The target is a resolvase/invertase-type recombinase catalytic domain-containing protein from Bacillota, possibly just one domain of it.

Target sequence: MKKQKTEVVVYFPYGDKEKEKLVKNYCKNNDYKIVQIFRGSNDIDLDDIMWDKAIFKMYNTIIDLSKKHKIEKVILYELNDLNYGLHSQIAICEYMLQVDVIVETIKQGEYVLDFNFDSSLEIIS

Starting nanobody, numbered sequentially like the target: QVQLVESGGGLVQTGGSLRLSCAASGRTSSILSMGWFRQAPGKEREFVSSIFWLSGTTFYANSVKGRFTISRDNAKNTVYLQMNSLKAEDTAVYYCAAIVFFRPSIIRPENYDYWGQGTQVTVSS

Co-folded model of the target and the binder:
């Protein structure tokens, strides 16, 4: 039987051709099948109520795709490419996990591995 | 579509403890994150703590670190806030809240779609 490639979606910042190349090469080197590409928006008004439309579209597209595909990962270069503060970057990763999608970064590894800096280090339990 | 009911508030002396509960009902499978906020008289509603629904990863405001613990009981669809070493400045109405629509910032009250009625916590000397 033929081995199924890990199906992924990819994200990189608006107009960042260097990161686009890095992310695509990373997927090739890991034998990932890119199902969809998302490019970050040029909208600098990144109010949490008025989201970066590319990230919102990515999440909803993953929900729709999971009806027919097993999208396993979102690939990006680094968490800061999500263009939010740390709490929001972690929330995006957590919400993807809720739909069985792992956020994997080139610079920082998979969300779960990098979460050894765990936000719950804020003490008790 | 989600109803939140807080309980466990009351009067306690400084150094004492209280445990707040927030029972979620309705379409609880849509919850992405749960949080606790508080509002003292004459002040704006402020973030206290949050927990991601799937992983149980937690965040805390600096003012409550080491004293408060948020937790979740999966079987009961209930989140808890264990409040220890209470201080006069912890006196407030405490609100439970839930994020259902994909919104990354967990610290902004505007991102929370459903709110409880609030429960009064009063810390006296």
């Amino acid at each position: 039987m033929k081995k199924q490639k890990t199906e992924v979606v990819v994200y990189f910042p608006y107009g960042d051709k260097e990161k686009e190349k890095l992310v695509k090469n990373y997927c090739k080197n890991n034998d990932y099948k890119i199902v969809q590409i998302f490019r970050g928006s040029n909208d600098i008004d990144l109010d949490d109520i008025m989201w970066d439309k590319a990230i919102f579209k990515m999440y909803n597209t993953i929900i729709d795709l999971s009806k027919k595909h097993k999208i396993e990962k979102v690939i990006l270069y680094e968490l800061n490419d999500l263009n939010y503060g740390l709490h929001s970057q972690i929330a995006i990763c957590e919400y993807m996990l809720q739909v069985d999608v792992i956020v994997e970064t080139i610079k920082q590894g998979e969300y779960v591995l990098d979460f050894n800096f765990d936000s719950s280090l804020e003490i008790i339990s | 579509q989600v109803q939140l009911v807080e309980s466990g508030g009351g009067l306690v002396q400084t150094g004492g403890s209280l445990r707040l509960s927030c029972a979620a009902s309705g379409r609880t499978s849509s919850i992405l994150s749960m949080g606790w906020f508080r509002q003292a008289p004459g002040k704006e509603r402020e973030f206290v703590s949050s927990i991601f629904w799937l992983s149980g990863t937690t965040f805390y405001a600096n003012s409550v670190k080491g004293r408060f613990t948020i937790s979740r009981d999966n079987a009961k669809n209930t989140v808890y806030l264990q409040m220890n070493s209470l201080k006069a400045e912890d006196t407030a109405v405490y609100y439970c809240a839930a994020i259902v629509f994909f919104r990354p910032s967990i610290i902004r009250p505007e991102n929370y779609d459903y709110w409880g009625q609030g429960t009064q916590v009063t810390v006296s000397s």

Every structure and every effect on binding described here is a computer prediction, not a measurement.

## Variant 1: CDR1, CDR2 and CDR3

Honestly, L32F+F52I+E110L looks like a big step backward in predicted binding from the starting design, our first reference. In that reference, binder Leu32 rests on target Tyr95, binder Phe52 covers target Ile90, Ala91, Glu94 and Tyr95, and binder Glu110 has no steady partner. The variant finds no reliable pose, perhaps because two side chains around that tyrosine change shape at once.

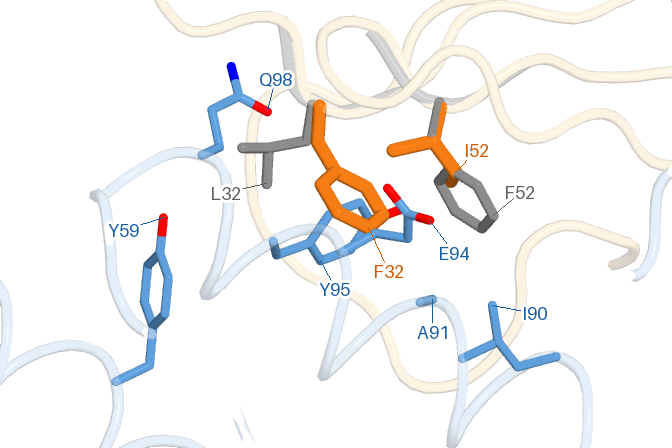
F52I and L32F overlaid on the earlier pose near target Ala91, Glu94 and Tyr95, with old side chains gray, new ones orange and target residues blue. Dashes in these pictures mark polar contacts in a single prediction; the discussion ignores those that don't recur across predictions.

## Variant 2: CDR3

Carrying F102L+R108K+N111K, the binder is predicted to attach far less firmly, and its placement becomes uncertain. Binder Arg108 only grazes target Asp48, and binder Asn111 makes no lasting contact. Suspicion therefore falls on binder Phe102, whose ring lies against target Ile55, Tyr59, Ile92 and Tyr95. Leucine is also hydrophobic but lacks that broad, flat face.

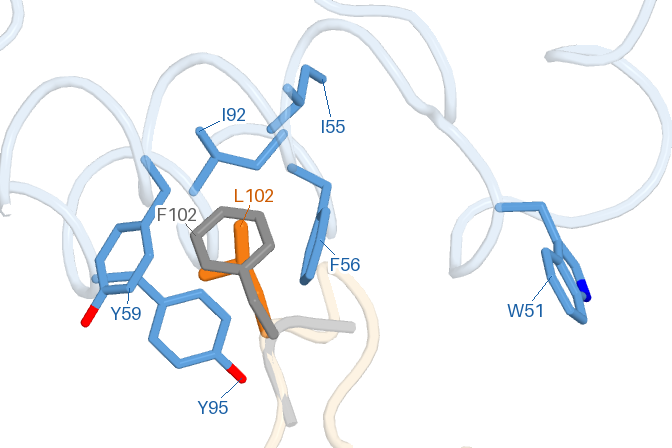
F102L beside target Ile55, Tyr59, Ile92 and Tyr95.

## Variant 3: CDR1 and CDR3

The L32F+F102L+R108D variant is modelled to engage the target less strongly than the reference does. Binder positions 32 and 102 both touch target Tyr95 in the reference, and these swaps effectively move a ring from one to the other. No dependable pose emerges, so the new ring apparently fails to compensate, though the charge reversal at 108 may also matter.

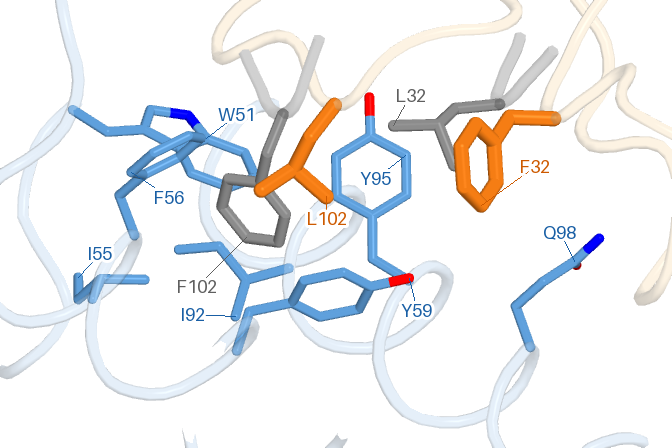
F102L and L32F with target Tyr59, Tyr95 and Gln98.

## Variant 4: All three loops

S29F+T57R+N111D on the target: a probable improvement in computed binding, and the new reference. Binder Thr57 hydrogen-bonds to target Glu94, whereas the longer, positive Arg57 forms a salt bridge with it and reaches the backbone of target Leu113. Binder positions 29 and 111 remain peripheral, making arginine the likeliest contributor. The pose also shifts, adding hydrogen bonds from binder Ser33 to target Tyr95 and from the binder's Pro104 backbone to target Ser88.

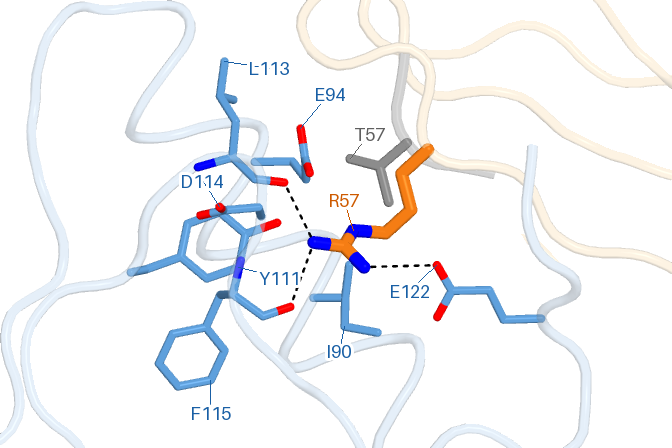
T57R with target Glu94, Tyr111 and Leu113.

## Variant 5: CDR2 and CDR3

Modelling S55G+I106L+I107S suggests much poorer binding, with no trustworthy pose. Glycine lacks the hydroxyl through which binder Ser55 bonds to target Glu94, and it makes the loop more flexible. Binder Ile107, which leans on target His87, also shrinks, while Ile106 has only glancing contacts to lose. The swaps cannot be separated.

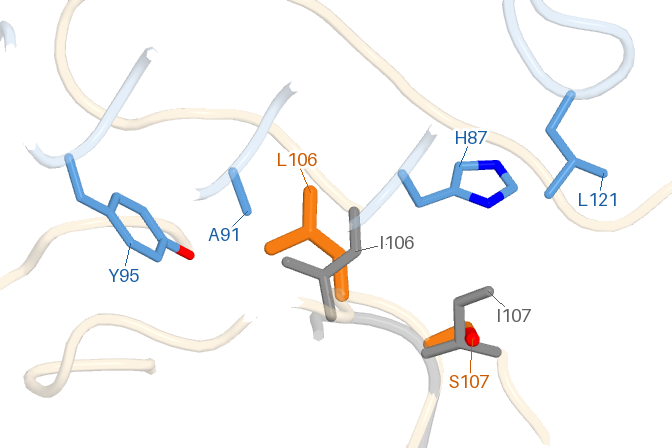
I107S and I106L overlaid on the earlier pose near target His87, Ala91 and Tyr95.

## Variant 6: CDR3

Frankly, F102M+R103E+R108K looks like a step backward in predicted binding. Binder Met102 keeps target Tyr59 and Tyr95 but loses Ile55, Phe56 and Ile92, suggesting that a flexible chain fills this patch less well than a ring. Binder position 103 remains marginal, and 108 loses its faint contact. New contacts with target Ile124 evidently do not compensate.

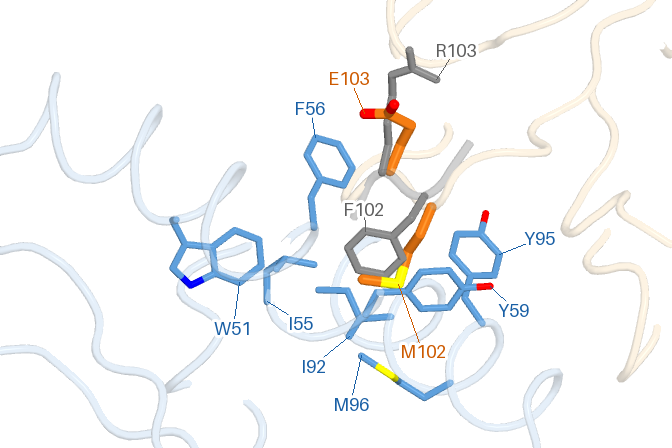
F102M and R103E with target Ile55, Phe56, Tyr59 and Tyr95.

## Variant 7: All three loops

With S33A+F52L+S105D, the binder is expected to attach more firmly, so all three swaps carry forward. Binder Asp105 gains a hydrogen bond to target His87, where serine merely brushed target Ser88. Binder Ala33 and Leu52 give up a hydrogen bond and packing, respectively, with target Tyr95, which now bonds to the binder's Arg103 backbone. Smaller side chains may let the loops settle closer: binder Leu54 also reaches target Leu113, and binder Phe102 reaches target Met96.

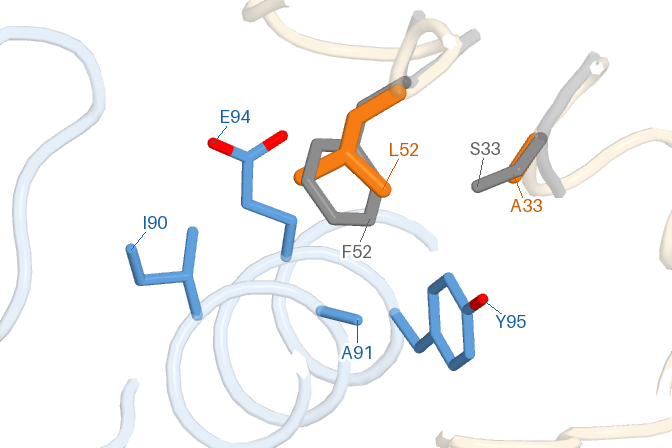
F52L and S33A with target Ile90, Ala91, Glu94 and Tyr95.

## Variant 8: CDR1 and CDR3

The L32I+F102L+D105S variant is predicted to engage far less strongly than the reference, without a well-defined pose. It removes the binder's ring at 102 and the aspartate that bonds to target His87. It also changes the branching of binder Leu32, which fits against target Tyr95 and Gln98. Chemically mild swaps may still spoil a close fit.

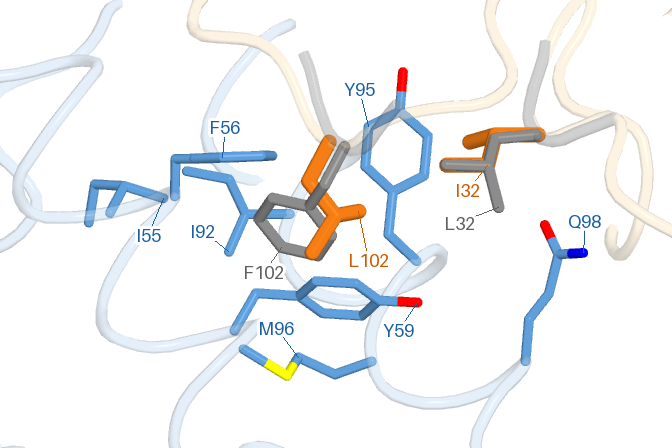
F102L and L32I overlaid on the earlier pose near target Tyr59, Tyr95 and Gln98.

## Variant 9: CDR2 and CDR3

R57F+F102I+P104Q on the target: probably a severe impairment, by prediction. Binder Phe57 still touches target Ile90 but cannot reproduce arginine's polar bonds to target Glu94, Tyr111 and Leu113. Binder Ile102 loses target Ile55 and Met96. Binder Gln104 trades proline's contacts with target Tyr84, Ser88 and Ile92 for Asp48 and Trp51. Any of these losses could contribute.

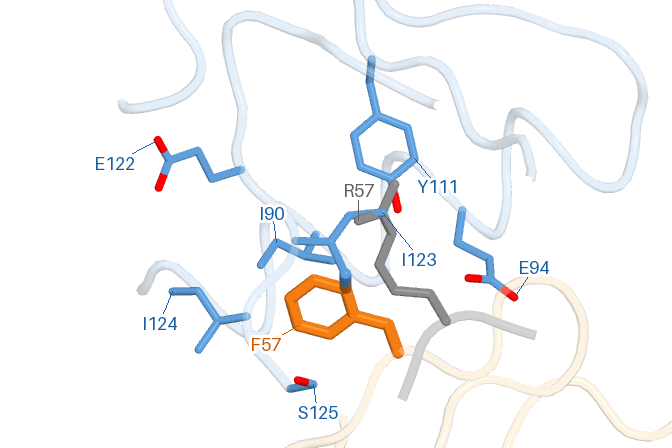
R57F with target Ile90, Glu94 and Tyr111.

## Variant 10: CDR2 and CDR3

The calculation for L52G+F101M+R108P points to much weaker binding and leaves the pose unresolved. Binder Leu52 covers target Ile90, Ala91 and Glu94, so glycine would probably leave a gap. Binder Phe101 and Arg108 contribute little direct contact, although proline could reshape CDR3.

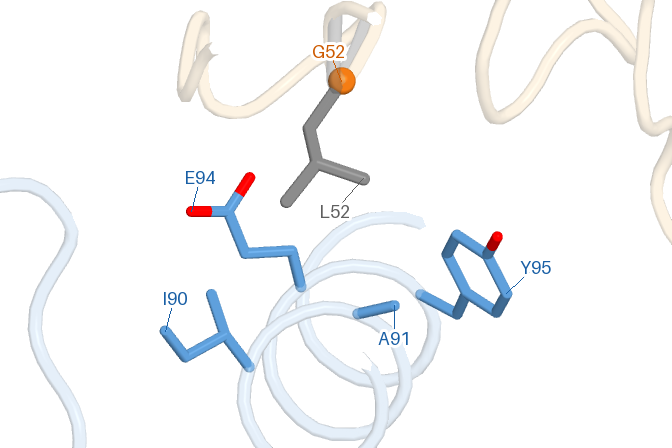
L52G overlaid on the earlier pose near target Ile90, Ala91 and Glu94.

## Variant 11: CDR2 and CDR3

Honestly, F59L+R103K+I107D looks like an improvement in predicted binding, and it becomes the reference. Binder Leu59 keeps target His87 but releases Ile90, Leu121 and Ile124, and binder Asp107 leaves His87. Binder Lys103 preserves the backbone bond to target Tyr95. Meanwhile, binder Asp105 switches its hydrogen bond from target His87 to Ser88 and settles against Tyr84. With so much packing lost, the contacts do not readily explain the gain.

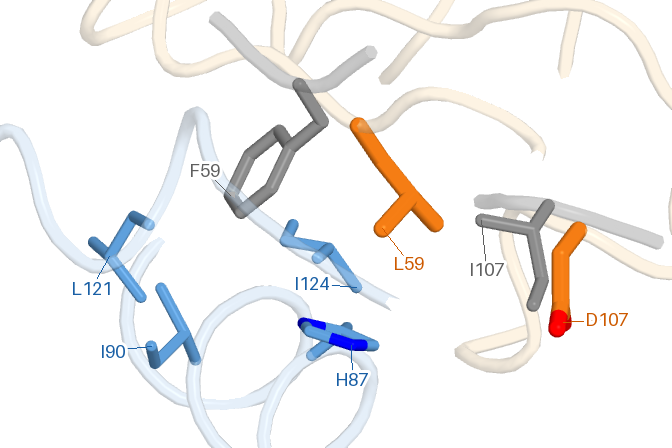
F59L and I107D with target His87, Ile90, Leu121 and Ile124.

## Variant 12: All three loops

Carrying L32F+R57S+F102L, the binder is computed to hold on far less firmly, and no convincing pose appears. The swaps at binder positions 32 and 102 repeat an unfavorable pairing around target Tyr95. Serine at 57 is also too short and uncharged to replace arginine's salt bridge with target Glu94.

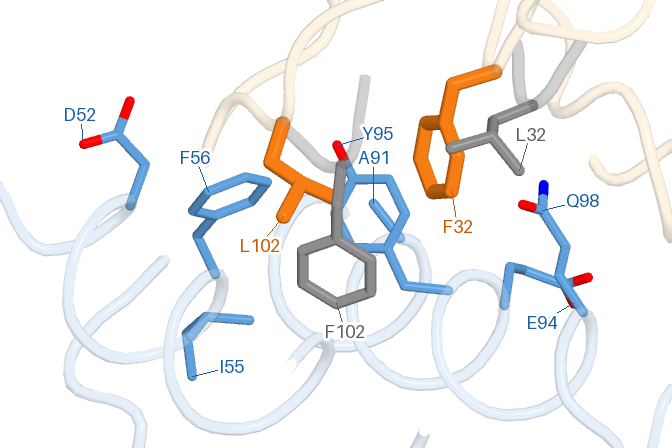
F102L and L32F with target Ile55, Phe56, Tyr95 and Gln98.

## Variant 13: CDR2 and CDR3

The L54R+T58V+K103E variant engages much less strongly than the reference in the model. Binder Arg54 keeps target Leu97 and Gln98 and adds a bond to the Leu97 backbone, but loses leucine's packing on target Glu94 and Leu113. A charge may suit this partly hydrophobic spot poorly. Binder Val58 loses only faint contacts, and Glu103 retains its backbone bond, though its reversed charge could matter.

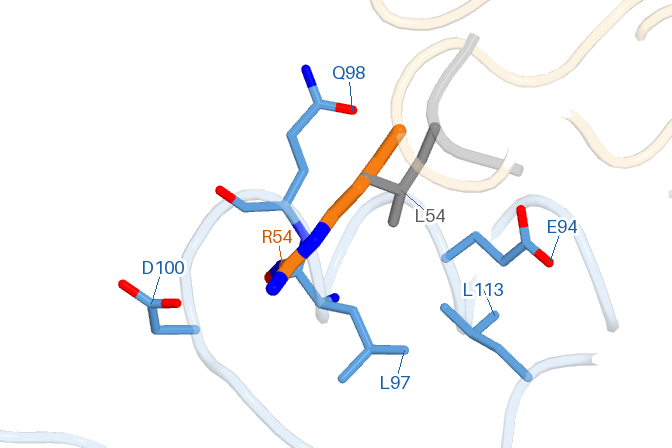
L54R with target Glu94, Leu97, Gln98 and Leu113.

## Variant 14: CDR1 and CDR2

L32D+A33S+L54F on the target: a likely large loss of predicted binding, with no credible pose. Binder Asp32 puts a charge where leucine lies against target Tyr95 and Gln98, and burying a charge is costly. Binder Phe54 may crowd the space by target Leu97 and Leu113. Ser33 restores the binder's starting residue beside target Tyr95.

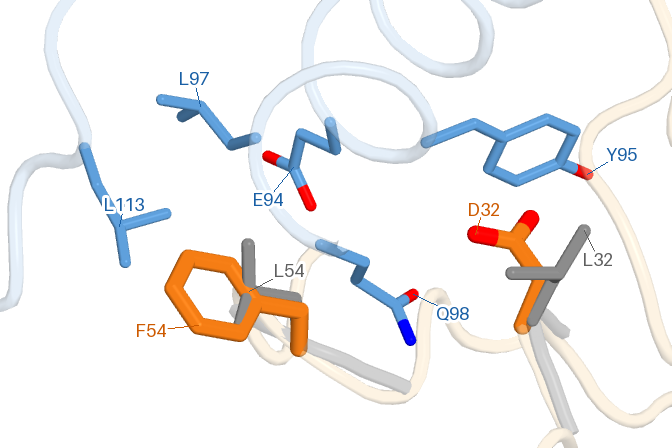
L54F and L32D overlaid on the earlier pose near target Tyr95, Leu97 and Gln98.

## Variant 15: CDR2 and CDR3

Evaluating S55G+R57T+F102L suggests far poorer binding, with the binder's position left in doubt. Binder Ser55 and Arg57 both grip target Glu94, and these swaps remove the hydroxyl and the positive charge together. Threonine bonds to that glutamate in the starting design but cannot form a salt bridge. Losing the binder's Phe102 ring probably adds to the cost.

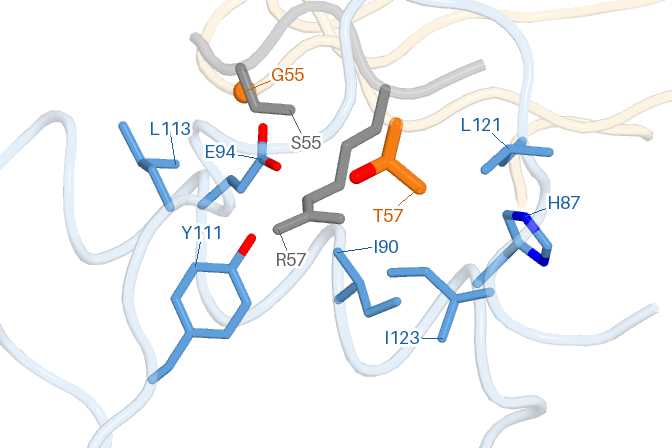
R57T and S55G with target Glu94, Tyr111 and Leu113.

## Variant 16: CDR2 and CDR3

Frankly, S55D+T58N+I106F looks like a major step backward in modelled binding, and no pose is reliable. Binder Asp55 replaces a hydrogen-bond donor with a negative charge beside target Glu94, so repulsion is plausible. Binder Thr58 and Ile106 only skim the target, though a ring at 106 could introduce crowding.

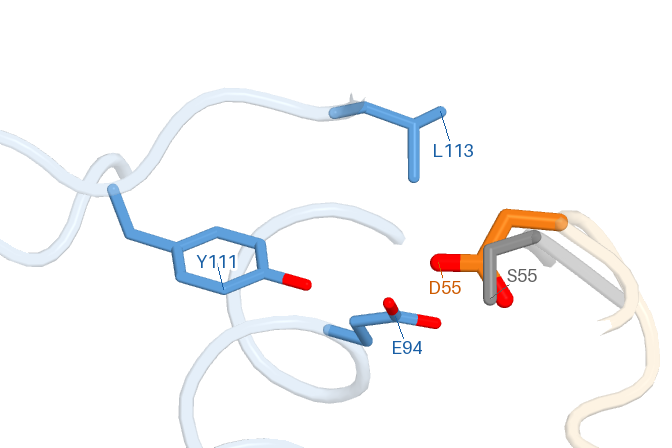
S55D overlaid on the earlier pose near target Glu94, Tyr111 and Leu113.

## Variant 17: CDR2 and CDR3

With R57G+T58L+I99K, the binder is expected to attach much less firmly. Binder Gly57 loses all of arginine's contacts with target Glu94, Tyr111 and Leu121, while binder Leu58 only brushes target Ser120. Binder Lys99 now presses on target Tyr95, and the binder's Lys103 backbone bond to that tyrosine disappears. Both changes plausibly hurt.

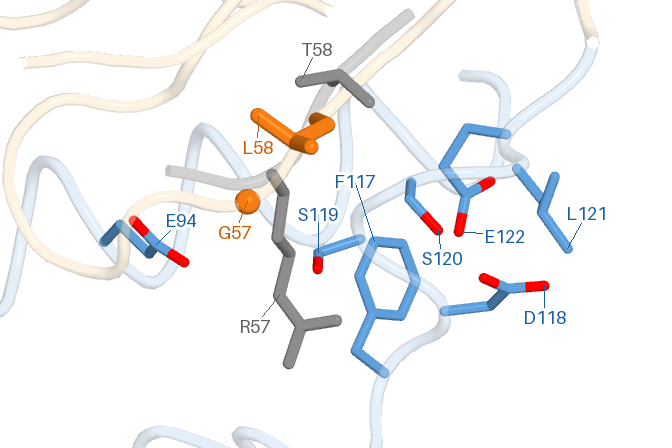
R57G and T58L with target Glu94, Ser120 and Leu121.

## Variant 18: All three loops

The A33S+L59A+D105N variant is predicted to engage less strongly than the reference. Binder Ser33 regains its hydrogen bond to target Tyr95 while the binder's Lys103 backbone loses its own, hinting that the two compete. Binder Ala59 still touches target His87. Binder Asn105 stays against target Tyr84 but bonds to target Asp52 instead of Ser88.

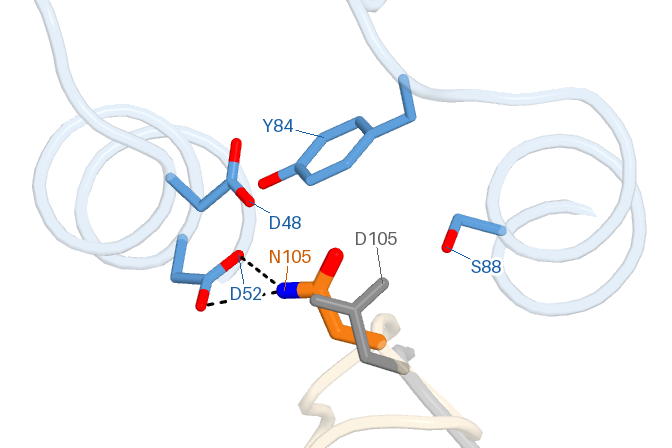
D105N with target Asp52, Tyr84 and Ser88.

## What this target wants

The best design is variant 11, combining S29F+T57R+N111D, S33A+F52L+S105D and F59L+R103K+I107D. It is predicted to bind far better than the start, with moderate confidence in its interface.

Final sequence: QVQLVESGGGLVQTGGSLRLSCAASGRTFSILAMGWFRQAPGKEREFVSSILWLSGRTLYANSVKGRFTISRDNAKNTVYLQMNSLKAEDTAVYYCAAIVFFKPDIDRPEDYDYWGQGTQVTVSS

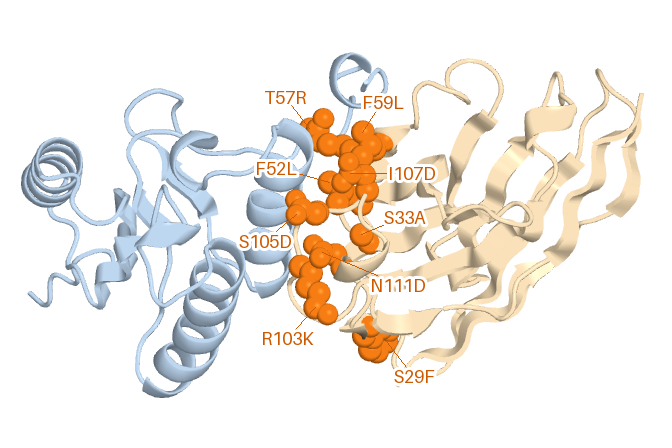
The whole final complex, with the target pale blue, the binder pale orange and side chains that differ from the start as orange spheres.

Because swaps always come in groups, preferences at single positions are inferences. The predictions favor a binder that surrounds target Glu94 and Tyr95. CDR2 meets the glutamate with a small hydrogen-bond donor, Ser55, and a long positive side chain, Arg57, while Leu52 and Leu54 pack alongside. Around the tyrosine, they favor leucine at binder position 32, a small alanine at 33 and a backbone bond from 103.

In CDR3, the predictions favor an aromatic Phe102 against target Ile55, Tyr59, Tyr95 and Met96, with binder Pro104 and Asp105 meeting target Tyr84 and Ser88. They disfavor variants that put aliphatic side chains at binder position 102, glycine at 52, 55 or 57, acids at 32, 55 or 103, or bulkier residues at 32 or 54.